Designing a minibinder against a bacterial putative transposase

The target is a putative transposase from bacteria, possibly a single domain of it: MDKTLYKKNRHAIFRLKYHLVVVSKFKRDVINEEIAKRLQEIAKEIFEEAWKCEITNIEFKPNYVHIAFETQPQVQLSKLVNNFKTVSSRLIRKEFKEDVKKYYFDKSYFWAPSYCLLSVGNNANVIIDEYVNNLVEE

The starting binder is: QPEALVFEGPNPNEKIHISRDGFKSVKDLLRLKIKILERIIEKNGEHEDFYRRQIELTKKELAKQ

All structures and effects on binding described here are computer predictions, not measurements.

What does D21E+R39Y do to the starting binder? The modelled interface deteriorates. In the starting design, the binder's loop residue Asp21 touches target Pro113 and shares a backbone hydrogen bond with Ser114, while Arg39, in the binder's first helix, lies against target Val126 and forms a salt bridge with Glu130. Tyrosine cannot supply that positive charge, a possible cause, but the variant cannot be placed reliably on the target.

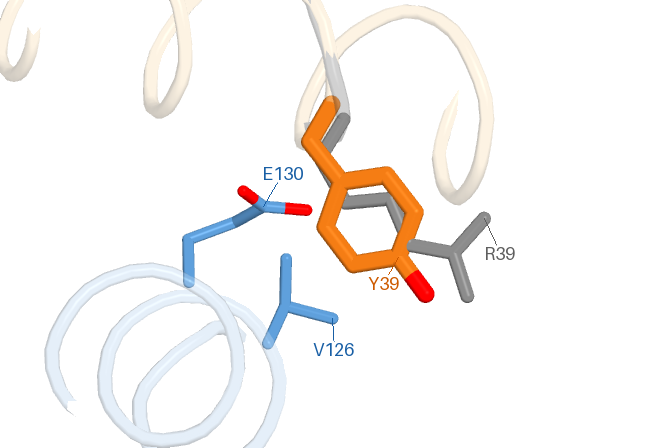
R39Y beside target Val126 and Glu130, with the old side chain gray, the new one orange and target residues blue. In every panel, a dashed line is a polar contact in that particular model; the description keeps to bonds found in a majority of the models.

How does N13V+G22F fare? Here too the modelled interface deteriorates. Both positions lie in binder loops: the backbone of Asn13 bonds to target Ser119, and Gly22 only grazes target Pro113, Val136 and Glu137. Glycine and asparagine allow turns that other residues adopt less easily, so the replacements may strain the loops, although the new binding geometry is uncertain.

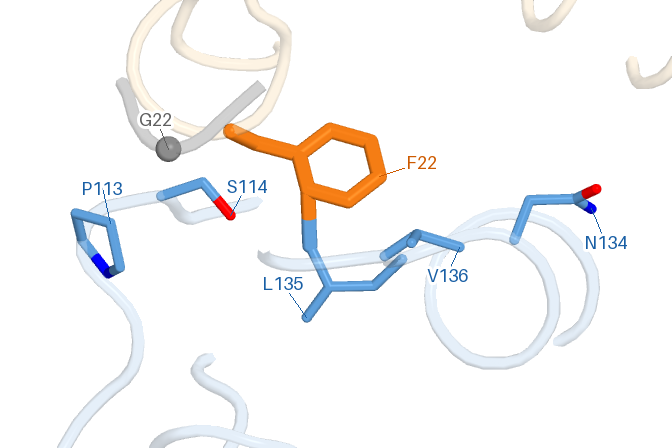
G22F with target Pro113, Ser114, Asn134, Leu135 and Val136.

What follows from K15S+L32D? The modelled interface deteriorates sharply, leaving no dependable pose. Lys15, in the binder's second strand, bonds to target Ser119 through its backbone, as serine could in principle. Leu32, in the binder's first helix, rests against target Tyr131 and Asn134, so putting a short, charged aspartate there is the likelier problem.

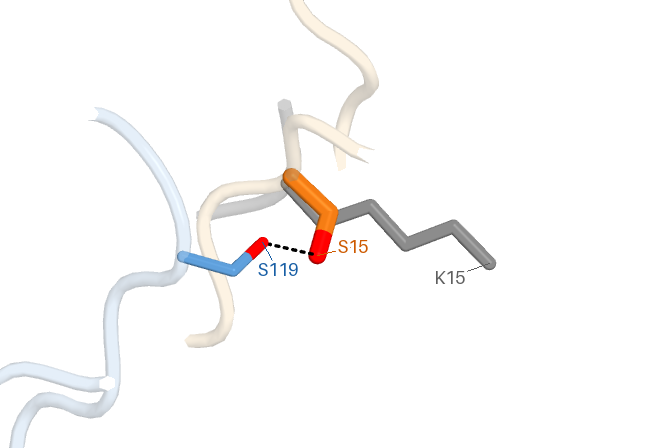
K15S next to target Ser119.

And H17I+K24R? The modelled interface improves, and this variant becomes the best design so far. On the binder strand, Ile17 keeps histidine's backbone bond and packing with target Leu117 but gives up Tyr115. In the binder loop, Arg24 preserves lysine's salt bridge to target Glu138. Nearby, binder Lys15 loses a bond to target Ser119, and binder Ile18 leaves target Cys116. The contacts do not explain the gain; isoleucine's preference for strands may contribute, but neither replacement is tested alone.

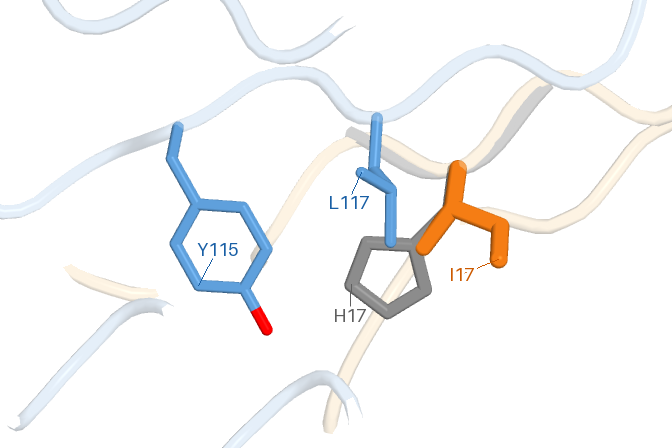
H17I with target Tyr115 and Leu117.

With those replacements carried forward, what does D21H+N44V bring? The modelled interface deteriorates. Binder His21 still touches target Pro113 but lacks aspartate's backbone bond to Ser114. The binder's loop residue Asn44 hydrogen-bonds to target Asn123, whereas valine, with no polar side-chain atoms, hardly reaches it. Either lost bond could matter.

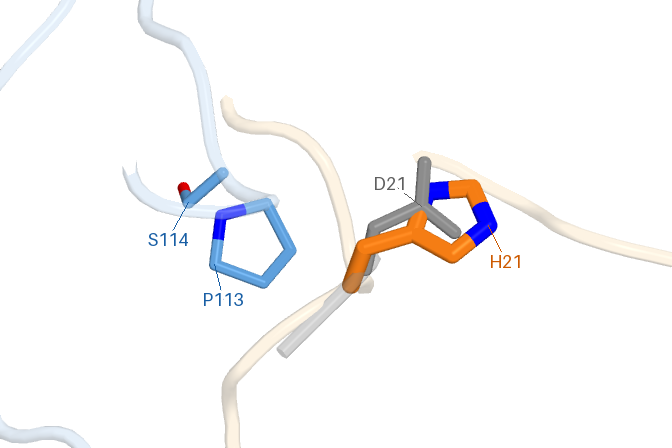
D21H beside target Pro113 and Ser114.

What happens with I17L+I18T? There is a large deterioration in the modelled interface, and the binder's placement becomes uncertain. In the best design so far, these strand neighbors meet target Leu117 and Tyr131, respectively. Leucine favors strands less than isoleucine does, and threonine offers an aromatic ring less nonpolar surface, so both strand pairing and packing may suffer.

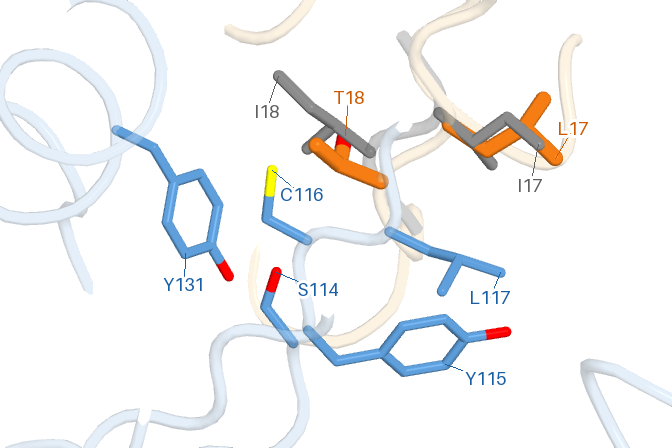
I17L+I18T with target Ser114, Tyr115, Cys116, Leu117 and Tyr131.

How does I17V+R39H compare? The modelled interface deteriorates. Binder Val17 retains the backbone bond to target Leu117, but its shorter side chain no longer rests against that leucine. Binder His39 still touches target Val126 and Glu130, with a hydrogen bond in place of the salt bridge. A regained contact between binder Ile18 and target Cys116 apparently does not compensate.

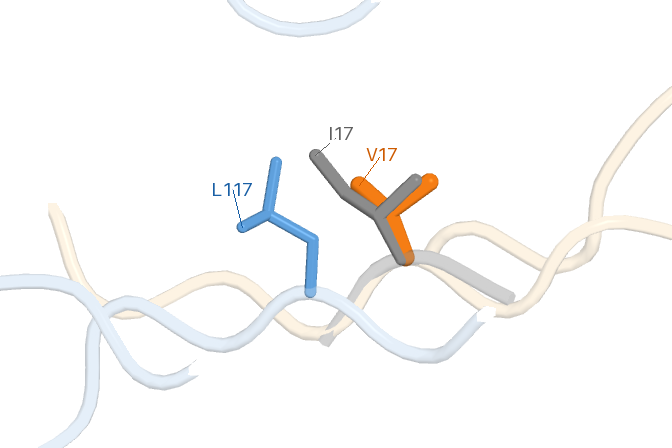
I17V next to target Leu117.

What does Y51T do on its own? The modelled interface is essentially unchanged, and the replacement is not kept. Tyr51, in the binder's second helix, hydrogen-bonds to target Asn123, while threonine makes no lasting target contact. Binder Asn44 also loses its bond to that asparagine, but binder Glu14 picks up hydrogen bonds and packing there, which may offset the losses.

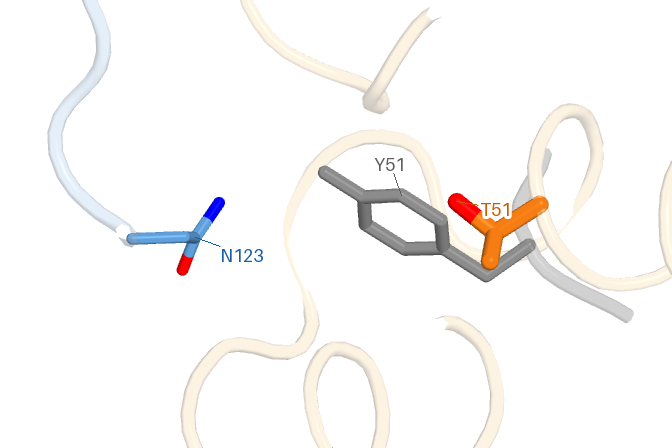
Y51T near target Asn123.

What is the effect of F23I+L32I? The modelled interface improves, and both replacements join the best design so far. In the binder loop, Ile23 touches target Ser114 as well as Leu135, which phenylalanine already reached, and neighboring binder Gly22 gains a backbone bond to target Glu138. Binder Ile32 stays against target Asn134 but leaves Tyr131. In the same helix, Lys35 loses its hydrogen bond to target Asn134, and Ile36 its contact with target Glu130. A better-seated loop may outweigh these losses, though the credit cannot be divided between the replacements.

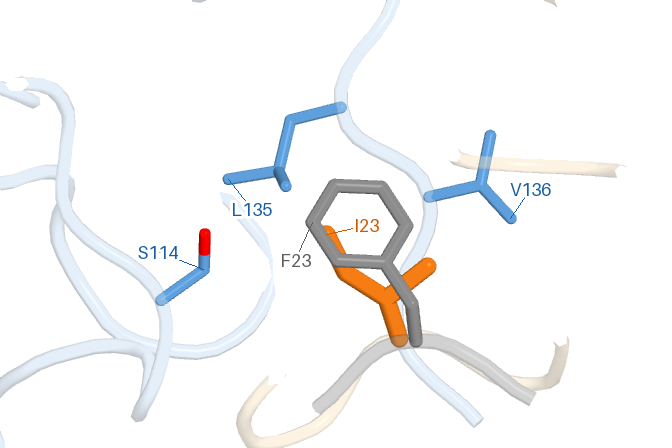
F23I with target Ser114, Leu135 and Val136.

What comes of I17F+I36F? The modelled interface deteriorates markedly. Binder Phe17 keeps the backbone bond to target Leu117 but loses the side-chain contact. In the binder's first helix, Phe36 reaches target Glu130 in addition to Ile127, while the bond between binder Gly22 and target Glu138 disappears. The bulkier rings may shift how the binder sits.

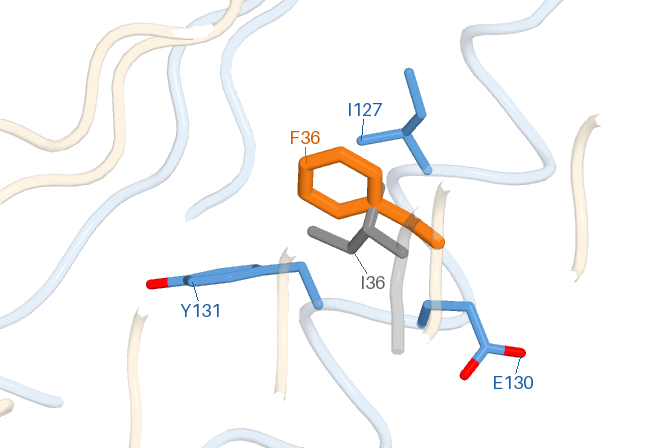
I36F with target Ile127, Glu130 and Tyr131.

How does the design respond to G22R+R39E? Its modelled interface deteriorates severely, and no trustworthy pose emerges. Glutamate at binder position 39 puts a negative charge where arginine paired with target Glu130, which probably causes repulsion. Replacing binder Gly22 may also disturb the loop shape that lets its backbone bond to target Glu138.

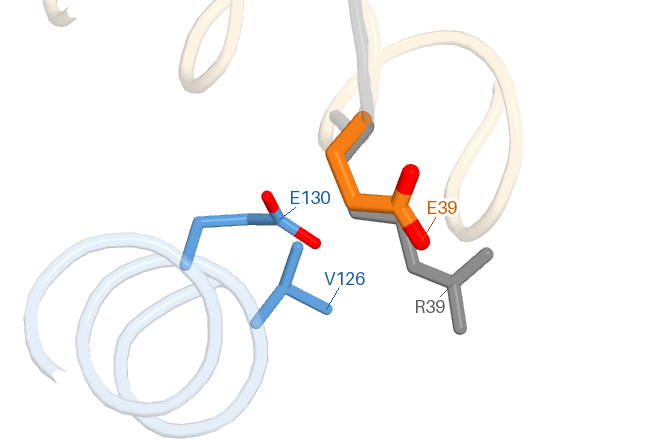
R39E beside target Val126 and Glu130.

What about D21F alone? The modelled interface deteriorates. Binder Phe21 keeps both the contact with target Pro113 and the backbone bond to Ser114, so the contacts offer no explanation. A small polar residue may suit this loop, which would also fit the earlier variants containing glutamate or histidine here.

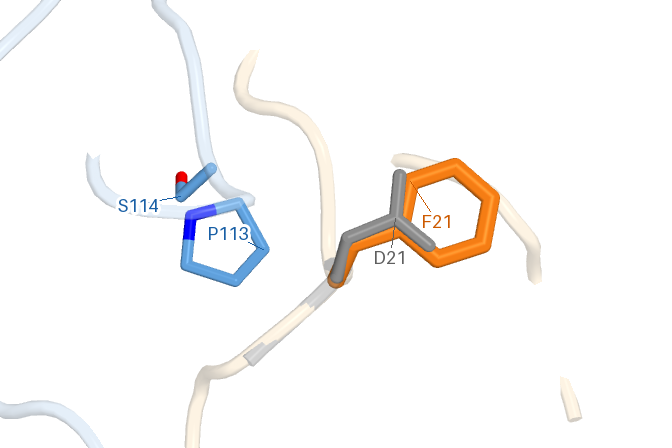
D21F beside target Pro113 and Ser114.

Where does K15G+Y51E lead? It leads to a deterioration of the modelled interface. Binder Gly15 maintains backbone pairing with target Ser119, but a further bond from this position to the serine is lost, as is the bond from binder Asn13. Binder Glu51 does not take over tyrosine's bond to target Asn123. Since losing that bond was tolerated in Y51T, a strand loosened by glycine is a plausible cause, though the new charge could also matter.

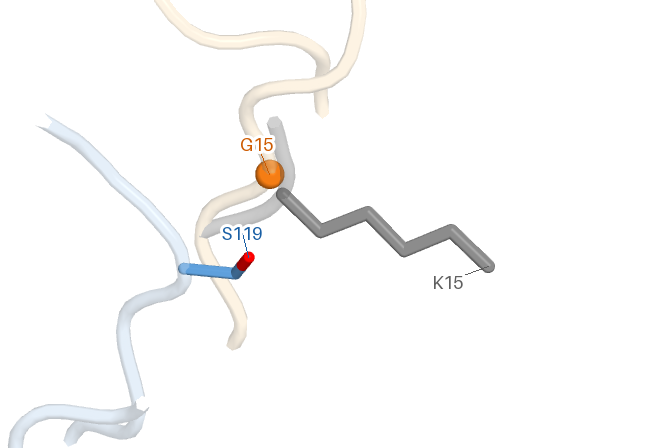
K15G next to target Ser119.

What does K15Y+I18K produce? The modelled interface deteriorates greatly, and the new contacts cannot be assigned with confidence. Binder Lys15 holds target Ser119 through backbone atoms, which tyrosine also has. Binder Ile18, however, lays a nonpolar side chain against target Tyr131, and burying a charged lysine there may be costly.

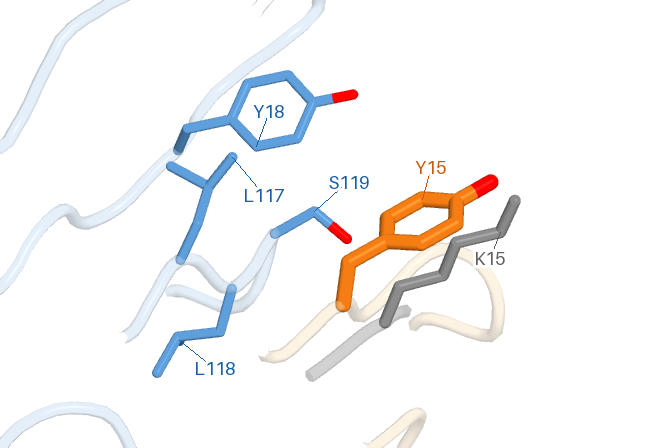
K15Y with target Tyr18, Leu117, Leu118 and Ser119.

How does I16V turn out? The modelled interface improves, making this the best design so far. Shorter by a methyl group, Val16 on the binder strand still touches target Ile127 but no longer Leu118. Farther along, binder Ser19 trades its packing against target Ser114 for a hydrogen bond to the backbone of Tyr115. The gain belongs to this single replacement, perhaps because a smaller side chain lets the paired strands settle together.

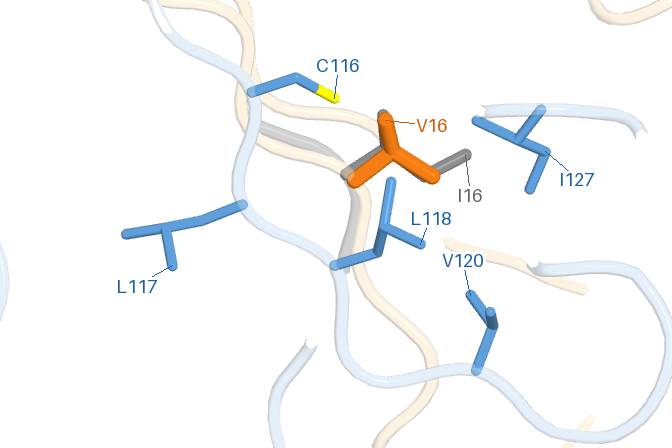
I16V with target Cys116, Leu117, Leu118, Val120 and Ile127.

What changes with I17Y+R39Q? The modelled interface deteriorates. Binder Tyr17 adds contact with target Tyr115 while holding Leu117, and binder Val16 and Ser19 gain packing too. Yet binder Gln39 merely touches target Glu130, without the salt bridge or the Val126 contact, and binder Glu14 and Ser19 lose side-chain bonds to the target backbone. The added packing seems not to repay these losses.

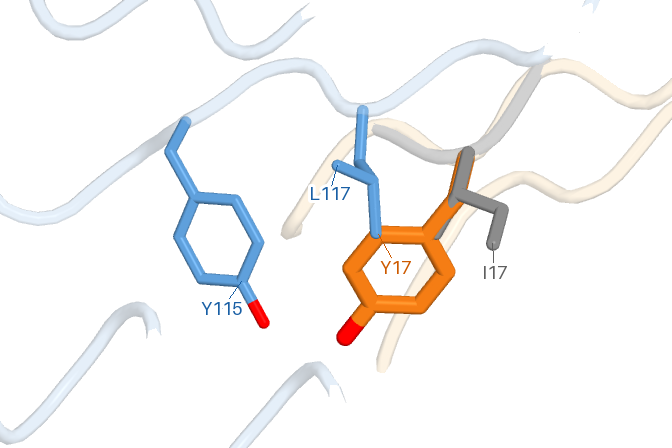
I17Y with target Tyr115 and Leu117.

And what of R24E+I40L? Again the modelled interface deteriorates. Binder Glu24 remains against target Glu138, now bringing like charges together. In the binder's first helix, Leu40 adds target Val126 to isoleucine's contacts with Asn123 and Ile127. Meanwhile, binder Gly22 and Asn44 lose their bonds to target Glu138 and Asn123, respectively, suggesting that each replacement may unsettle its surroundings.

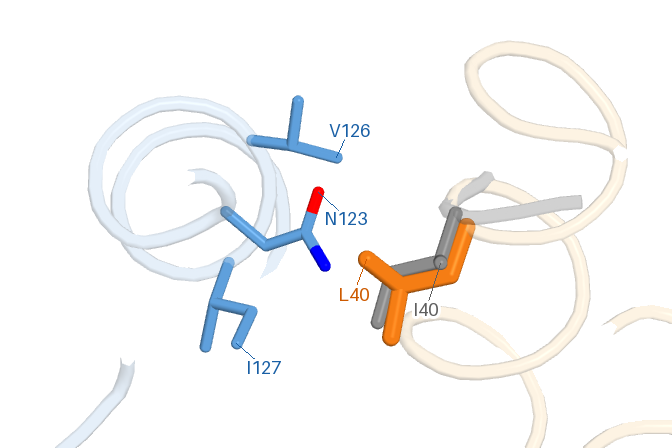
I40L with target Asn123, Val126 and Ile127.

What does I23H do by itself? The modelled interface deteriorates steeply. Binder His23 touches and hydrogen-bonds to target Ser114 but loses isoleucine's contact with Leu135. The bonds from binder Gly22 to target Glu138 and from binder Glu14 to target Gly121 vanish as well. Nonpolar contact with that leucine appears to anchor the loop in a way the new hydrogen bond cannot.

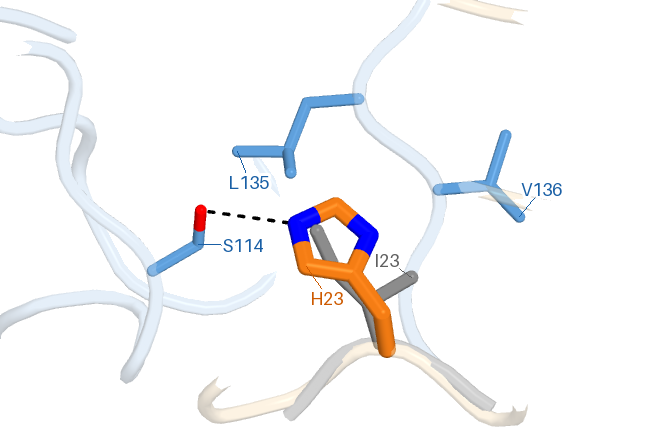
I23H with target Ser114, Leu135 and Val136.

How does S19I+I40V perform? The modelled interface deteriorates substantially, with no reliable arrangement of the complex. Isoleucine lacks the hydroxyl through which binder Ser19 bonds to the backbone of target Tyr115, and it may crowd the strand pairing. Valine at binder position 40 may fall short of target Asn123 and Ile127. Either could be responsible.

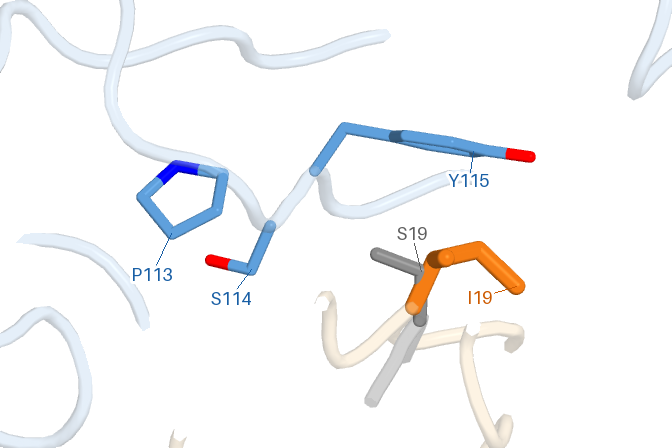
S19I with target Pro113, Ser114 and Tyr115.

The best design overall carries I16V+H17I+F23I+K24R+L32I. Its modelled interface is confidently predicted and greatly improved over the start. Its sequence is: QPEALVFEGPNPNEKVIISRDGIRSVKDLLRIKIKILERIIEKNGEHEDFYRRQIELTKKELAKQ

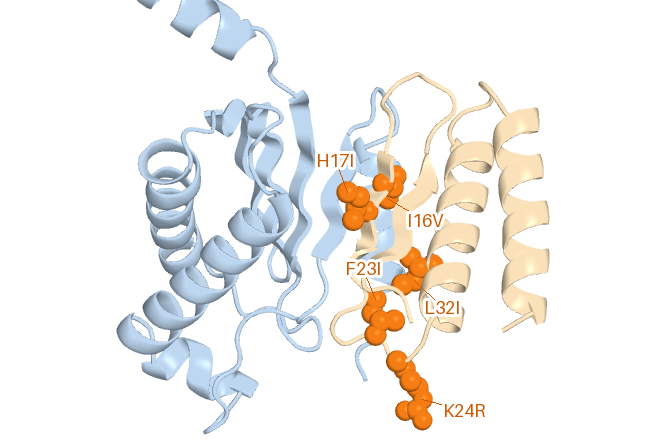
The final complex, with the target pale blue, the binder pale orange and side chains that differ from the start as orange spheres.

For this target, the predictions favor a binder strand, positions 15 to 19, whose backbone pairs with target Tyr115, Leu117 and Ser119. The preferred strand has compact, branched nonpolar side chains at Val16, Ile17 and Ile18, followed by the small hydrogen-bonding Ser19. In the next binder loop, they favor Asp21 by target Pro113, a flexible Gly22, a nonpolar residue at 23 against target Leu135, and a positive residue at 24 near target Glu138. Along the binder's first helix, they favor aliphatic side chains at 32, 36 and 40, facing target Asn134 and Ile127, and Arg39 paired with target Glu130. Binder position 51 appears less demanding, since it tolerates threonine.

The predictions disfavor negative charges facing the target's glutamates, polar or charged residues at binder positions 18, 23 and 32, and large aromatic rings at 17, 21 and 36. The preferences at 16, 21 and 23 rest on single replacements; most others are inferred from paired replacements and are less certain.